The surface that this minibinder covered was a largely helical face of a DUF4142 domain-containing protein from Paracoccaceae, where lysines and arginines lay among nonpolar side chains. All structures and binding effects described here were computed, and none was measured.

Target sequence: MIRKVTCAVFLGLSSILAGCGEPTEPSFAMKNEIVELDLHSLVRGQSNELLSMTEALQKNASRSFSSPRKLSETLEESIVQMDQIHMNLPTLLADQDVEIAAMRQAVADKTTSKSLLKARYEAMRAYRTALIQSLDSSAGRTSQTLRALQASERPDLMPLMQDAKILSRDLNAARTMIQMQM

Starting binder, 74 residues: SEEALEEFDEAFEGFPEFYESFREEFAAVLEVLEEEEEDEEEDEEEEELEEEIALFFIKNMLRDAQRQEAAAQQ

This is the structural model for those sequences.
């Protein structure tokens, strides 16, 4: 427990630093750190935080006294989080596919059981389904935010509509990517 | 089952040149998963799961082939 928690915090800081610069070996070093951090938990946490932010967006955009500054800040943070999910998602899905393929070979070589392969496949499917559901909820909240911004007819809120459209598009693209690999 | 075979056939409607090799791979995956001890009977849910896993591999192969084709056009 103590080593796992310490590694997670340390690797998290390394991921932030990698986002600020262009290291000489960026993708290889970042991939190694992500693998050590448990990419499944990282992306799940990113999706949960995004869901919380899009809930806040929807609630604040529906209020007559909503602050353009707070909406803009939360929307920008949501886009950054969505970008991080997009950056991690292809590696996550590829790593899962590789693991299932390796287990298939191990079953064929009789070094593991088909029951373990079936259980691992079902766990992967459950994970992807939960991630799709989380992204769907965030997309719904974002669509409601966009409709609220349109309905407000407040000139000070209109610049936020483009960011909300970007976020909505990115959410739908991520969901589609997972669905196509189900 | 017949439903799994229909889904497989639909996936390759536009790609007849790959049909036989992917059909052989589908059968090979099923052989790995369905080859059992003679004493044990598989129920319908287990058979459906095995076919689902086989389709997962075939769809991954098709997607990888499509991705490689798109990359070669850049």
């Amino acid at each position: 427990m103590i080593r796992k928690v310490t590694c997670a915090v340390f690797l998290g800081l390394s991921s932030i630093l990698a986002g600020c610069g262009e290291p000489t070996e960026p993708s290889f070093a970042m991939k190694n750190e992500i693998v050590e951090l448990d990419l499944h938990s990282l992306v799940r946490g990113q999706s949960n935080e995004l869901l919380s932010m899009t809930e806040a967006l929807q609630k604040n955009a529906s209020r007559s006294f909503s602050s353009p500054r707070k909406l803009s800040e939360t929307l920008e943070e949501s886009i950054v989080q969505m970008d991080q999910i997009h950056m991690n998602l292809p590696t996550l899905l590829a790593d899962q596919d590789v693991e299932i393929a390796a287990m298939r070979q191990a079953v064929a070589d009789k070094t593991t059981s088909k029951s373990l392969l079936k259980a691992r496949y079902e766990a992967m499917r459950a994970y992807r389904t939960a991630l799709i559901q989380s992204l769907d909820s965030s997309a719904g909240r974002t669509s409601q935010t966009l409709r609220a911004l349109q309905a407000s007819e407040r000139p000070d809120l209109m610049p936020l509509m483009q960011d909300a459209k970007i976020l909505s598009r990115d959410l739908n693209a991520a969901r589609t990517m997972i669905q196509m690999q189900m | 089952s017949e439903e799994a075979l229909e889904e497989f056939d639909e996936a390759f409607e536009g790609f007849p040149e790959f049909y036989e090799s992917f059909r052989e791979e589908f059968a090979a995956v099923l052989e790995v998963l369905e080859e059992e001890e003679e004493d044990e009977e598989e129920d319908e849910e287990e058979e459906e799961l095995e076919e689902e896993i086989a389709l997962f591999f075939i769809k991954n192969m098709l997607r990888d082939a499509q991705r490689q084709e798109a990359a070669a056009q850049q």

The binder's second helix lay against target Arg104, Val107 and Ala108, while its third ran across target Ile100, Lys118, Tyr121 and Met124. Each candidate was made from the parent, meaning the best design so far, and compared with it. All mutations were in the binder.

The first candidate combined Asp43Ser with Asn60Ser, and predicted affinity fell. Asp43 sat in a loop with no lasting target contact, and Asn60, in the third helix, only grazed target Asp97. The candidate could not be placed reliably on the target, and such sparse contacts did not reveal which mutation was responsible.

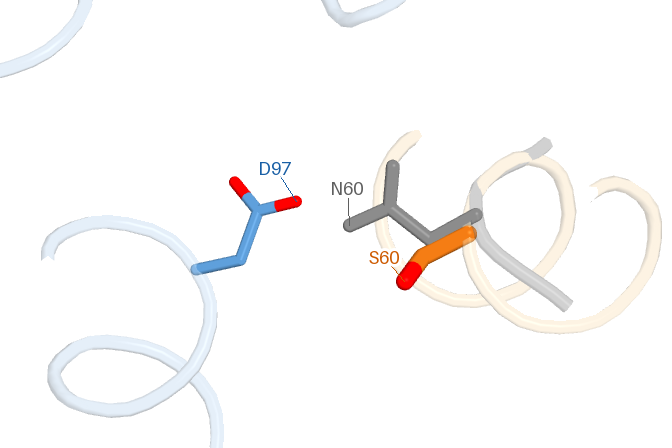
Asn60Ser near target Asp97, with the old side chain in gray, the new one in orange and the target in blue. Only one of the repeated predictions is pictured each time, with dashes for its possible hydrogen bonds; some don't hold up in repeat predictions, and the text doesn't count them.

Glu6Ala with Ala27Leu gave a poorer predicted binder. These positions, in the first and second helices respectively, had no consistent partner on the target. The candidate's binding mode was uncertain, and the contacts offered no explanation.

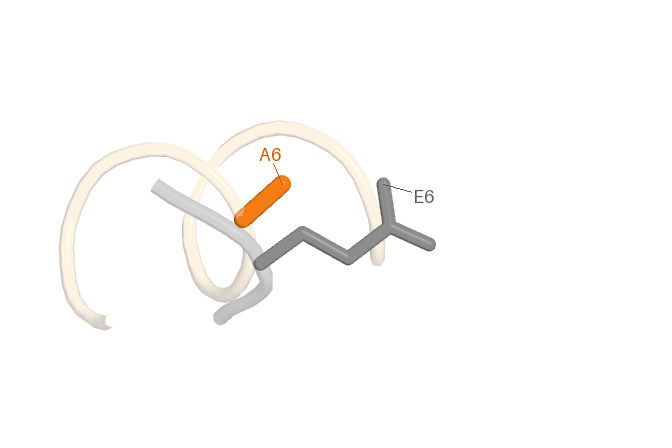
Glu6Ala, with no target residue near enough to draw.

Met61Phe, on its own, was predicted to diminish binding. It put a rigid aromatic ring in place of a flexible third-helix side chain that had not steadily engaged the target. No dependable complex emerged, so the cause remained open.

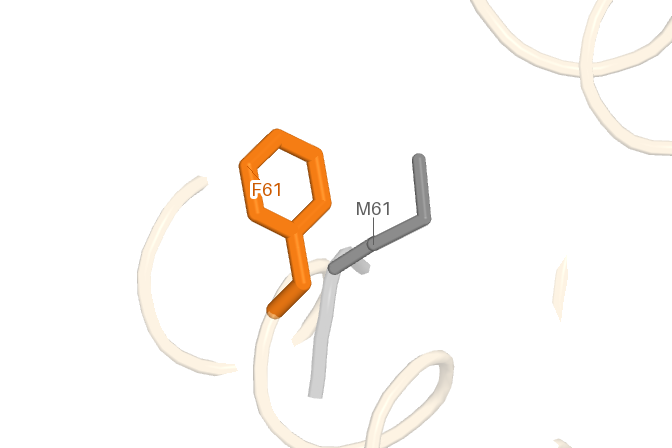
Met61Phe overlaid on the parent's pose, with no target residue within drawing range.

With Leu49Ser, predicted affinity fell sharply. Leu49, in the third helix, had nestled against target Lys118, Tyr121 and Glu122, and the candidate had no convincing placement. A small, polar serine probably could not replace leucine's cover of the tyrosine ring and the carbon stems of its charged neighbors.

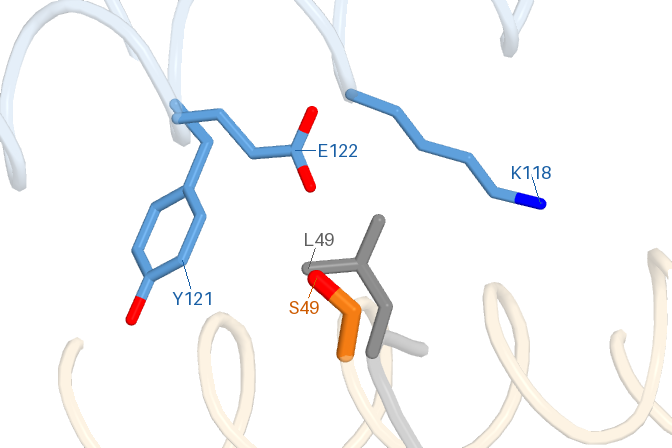
Leu49Ser on the parent's pose, beside target Lys118, Tyr121 and Glu122.

Pairing Glu36Lys with Glu52Gln reduced predicted binding. Glu36, in the loop, had only brushed target Lys114. Glu52, in the third helix, had rested against target Tyr121 and Arg125, hydrogen bonding to the first and forming a salt bridge with the second. Glutamine lacks the charge for that bridge, and the new lysine may have been repelled by the basic surface. With the complex uncertain and the mutations made together, neither could be singled out.

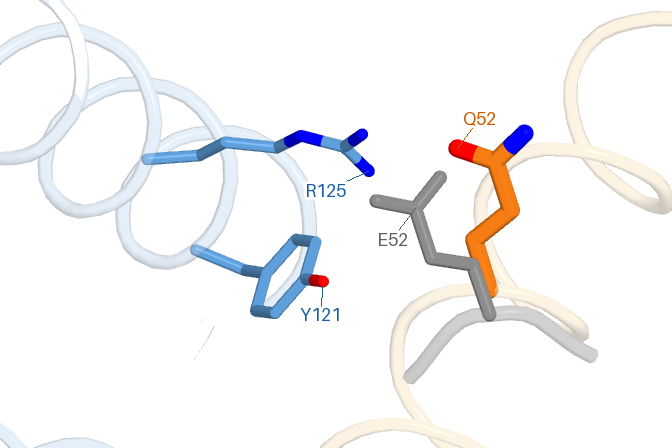
Glu52Gln on the parent's pose, with target Tyr121 and Arg125.

Glu35Asp improved predicted binding. This loop glutamate had scarcely reached target Lys114, whereas the aspartate formed a salt bridge with it. The binder also shifted, and its Glu46 settled against target Lys118. Aspartate carries the same charge on a side chain one carbon shorter, so the gain probably came from geometry. This candidate became the parent.

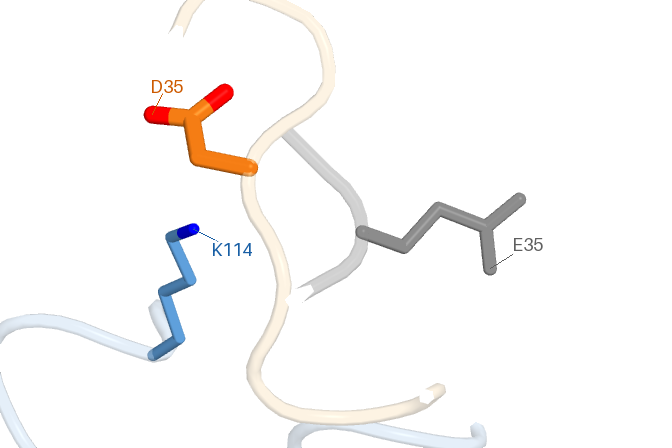
Glu35Asp beside target Lys114, with the previous binder overlaid on the new pose.

Leu33Ala together with Phe56Lys made a much poorer predicted binder. Leu33, in the second helix, had contacted target Leu117 and Lys118 and made a backbone hydrogen bond to Lys114. Phe56, in the third, had lain among target Asp97, Ile100, Tyr121 and Met124. No trustworthy arrangement was found. Either trimming the leucine or putting a charge into the phenylalanine's mostly nonpolar site could have done the damage.

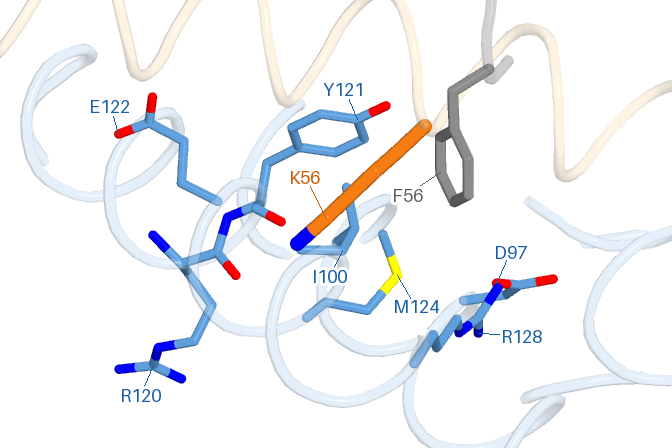
Phe56Lys on the parent's pose, among target residues including Asp97, Ile100, Tyr121 and Met124.

Predicted affinity dropped steeply with Ile53Ala. From the third helix, Ile53 had pressed against target Lys118 and Tyr121, and the candidate's position on the target was unresolved. Alanine is also nonpolar, which suggested that this site needed bulk as well as hydrophobic character.

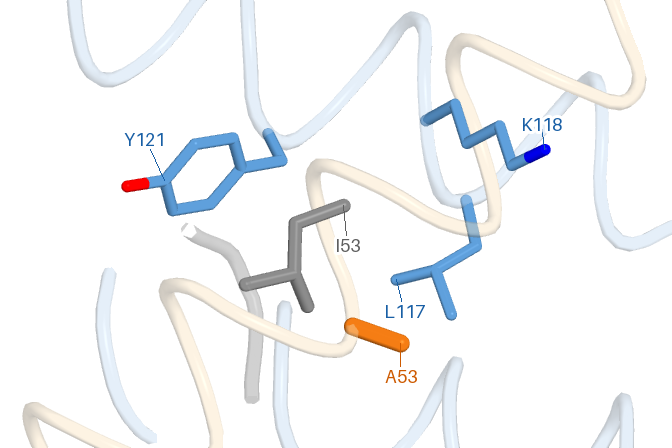
Ile53Ala on the parent's pose, facing target Leu117, Lys118 and Tyr121.

Arg63Lys and Ala65Gly, both in the third helix, were together predicted to diminish binding greatly. Arg63 had formed a salt bridge with target Asp97, hydrogen bonded to the backbone of Met180 and leaned on Gln181. The binder's Ala65 had no regular target contact. Lysine keeps the charge but lacks arginine's broad hydrogen-bonding group, and glycine tends to loosen helices. Either might have mattered, and there was no reliable complex to inspect.

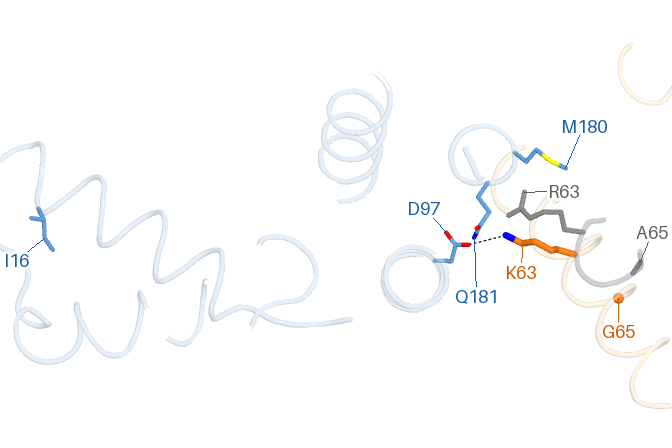
Arg63Lys and Ala65Gly, with target Ile16, Asp97, Met180 and Gln181.

When Phe12Leu was combined with Glu50Leu, predicted affinity rose sharply. Position 12, in the first helix, had no stable target contact before or after. Glu50, in the third, had lain against target Lys118 and formed a salt bridge with it. Leu50 gave up the bridge but touched both Lys114 and Lys118, plausibly because a lysine's long carbon stem makes a good nonpolar partner.

The binder shifted again. Its Val29 moved from target Arg104 to Val107, its Glu25 drew against target Arg104, and its Val32 met target Ser113. Meanwhile its Glu46 and Phe56 lost their close packing with target Lys118 and Asp97, respectively. An effect of Leu12 on the binder's fold could not be excluded, so the credit belonged to the pair. Both mutations passed into the new parent.

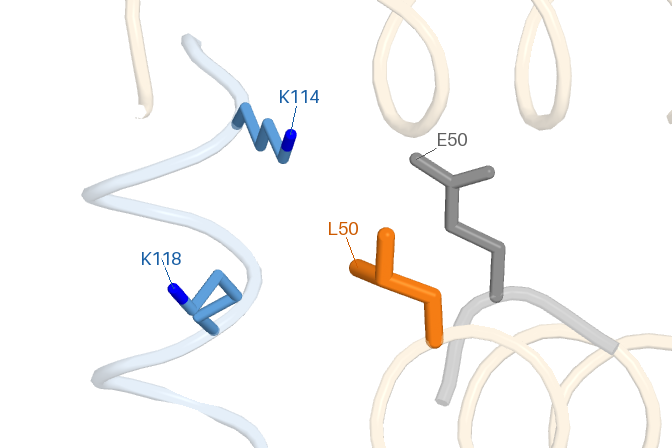
Glu50Leu beside target Lys114 and Lys118.

Asp39Gln strongly reduced predicted binding. The loop aspartate had made only glancing contact with target Lys114, and glutamine kept no steady contact. Elsewhere, binder Phe56 reached target Arg128 and binder Asn60 hydrogen bonded to the backbone of target Asp97. Losing a negative charge near a basic surface may have contributed, but the contacts did not account for so large a drop.

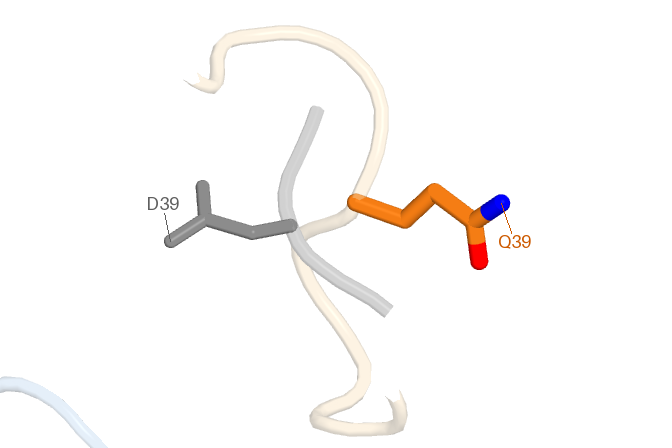
Asp39Gln, with the parent overlaid on the new pose and no target residue close enough to show.

The candidate carrying Phe22Trp and Ala28Tyr was a far poorer predicted binder. These second-helix positions had only skimmed target Arg104 and Val107, respectively. Both side chains grew, so crowding within the binder or at the edge of the interface was possible, though no credible complex was available to confirm it.

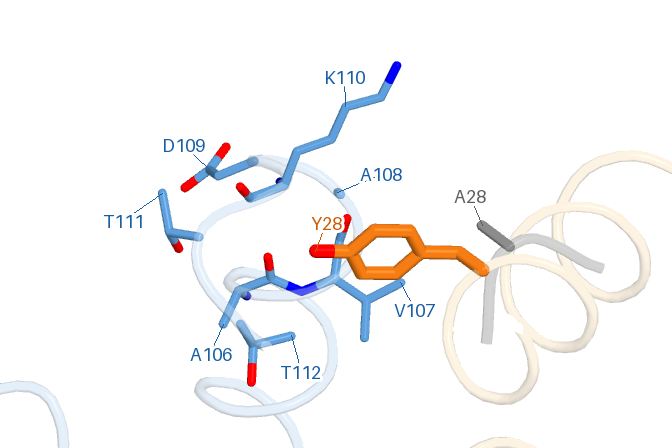
Ala28Tyr on the parent's pose, alongside the target stretch from Ala106 to Thr112.

Asp35Gln with Asn60Ser left predicted binding essentially unchanged. In this parent, Asp35 only just touched target Lys114, and Gln35 made a backbone hydrogen bond to it. Ser60 kept Asn60's hydrogen bond to target Arg104 but lost its contact with Ile100. Binder Glu37 gained hydrogen bonds to the backbone of target Lys114 and Ser115 and rested against the latter. Gains and losses may have balanced, and the parent was retained.

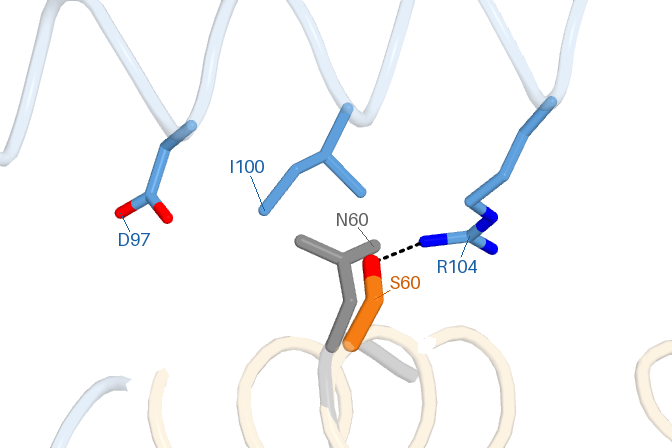
Asn60Ser with target Asp97, Ile100 and Arg104.

Predicted affinity also held about level when Asn60Ser was paired with Met61Phe. Serine preserved both the contact with target Ile100 and the hydrogen bond to Arg104, and phenylalanine lay against that arginine as methionine had in this parent. Binder Glu25 and Val32 lost packing against target Arg104 and Lys114, respectively. Met61Phe alone had been unfavorable in the starting design, so its effect apparently depended on its surroundings. Neither mutation was kept.

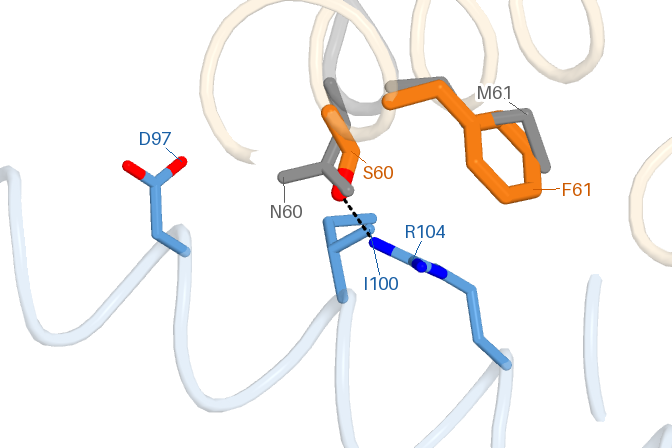
Asn60Ser and Met61Phe near target Asp97, Ile100 and Arg104.

Ala28Ser with Asn60Glu was predicted to diminish binding severely. Ala28 had been at the fringe of target Val107, while Asn60 had touched target Ile100 and hydrogen bonded to Arg104. The candidate could not be positioned with confidence. Although glutamate can pair with arginine, here it may have been repelled by target Asp97 or poorly accommodated beside Ile100, problems that neutral asparagine and serine would avoid. A contribution from Ala28Ser remained possible.

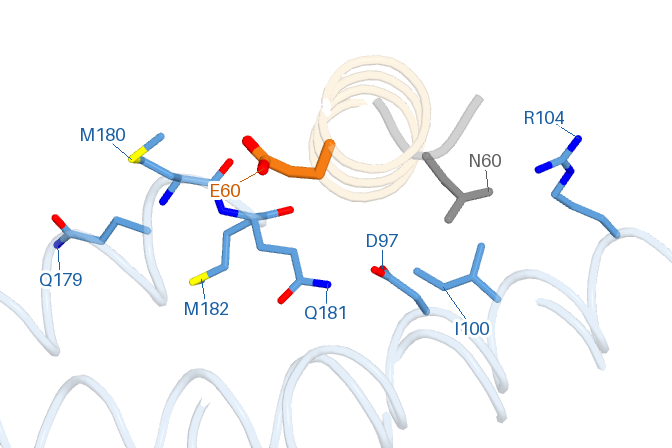
Asn60Glu on the parent's pose, with target residues including Asp97, Ile100, Arg104 and Gln181.

The best design overall carried Phe12Leu, Glu35Asp and Glu50Leu. It was a far better predicted binder than the starting design, and its interface was modelled with confidence.

Final sequence: SEEALEEFDEALEGFPEFYESFREEFAAVLEVLEDEEEDEEEDEEEEELLEEIALFFIKNMLRDAQRQEAAAQQ

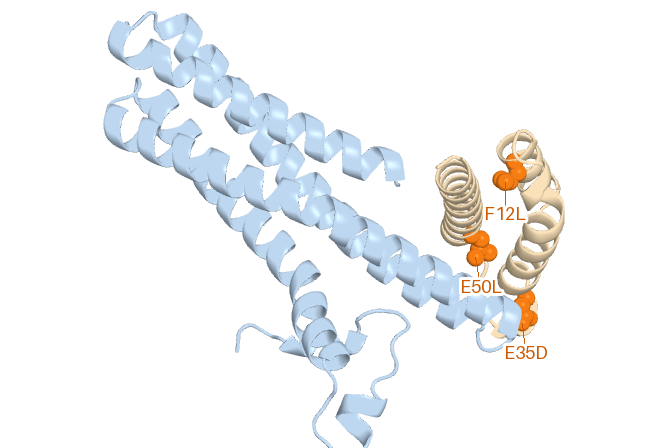
The final complex, with the target in pale blue, the binder in pale orange and the side chains that differ from the start as orange spheres.

Taken together, the predictions favored a binder with substantial nonpolar side chains along its third helix. Leu49 and Ile53, against target Lys118 and Tyr121, had the clearest support because each was mutated alone. Paired mutations also pointed to leucine at position 50, against target Lys114 and Lys118, and phenylalanine at 56, over target Ile100, Tyr121 and Met124. Binder Val29, Val32 and Phe57 extended this surface but were never varied.

Around that core, the predictions favored complementary charges. Binder Glu25 and Asp64 paired with target Arg104, binder Glu46 with target Lys114 and Lys118, binder Glu52 with target Arg125, and binder Arg63 and Arg67 with target Asp97. An acidic loop seemed to suit the target, particularly at binder position 39, as did a neutral hydrogen-bonding side chain at 60. The clearest things to avoid were shrinking binder positions 49 or 53 and replacing Asp39 with glutamine. Less certainly, since they were tested only in pairs, the predictions also disfavored lysine at 56 or 63, glutamate at 60, and larger rings at 22 and 28.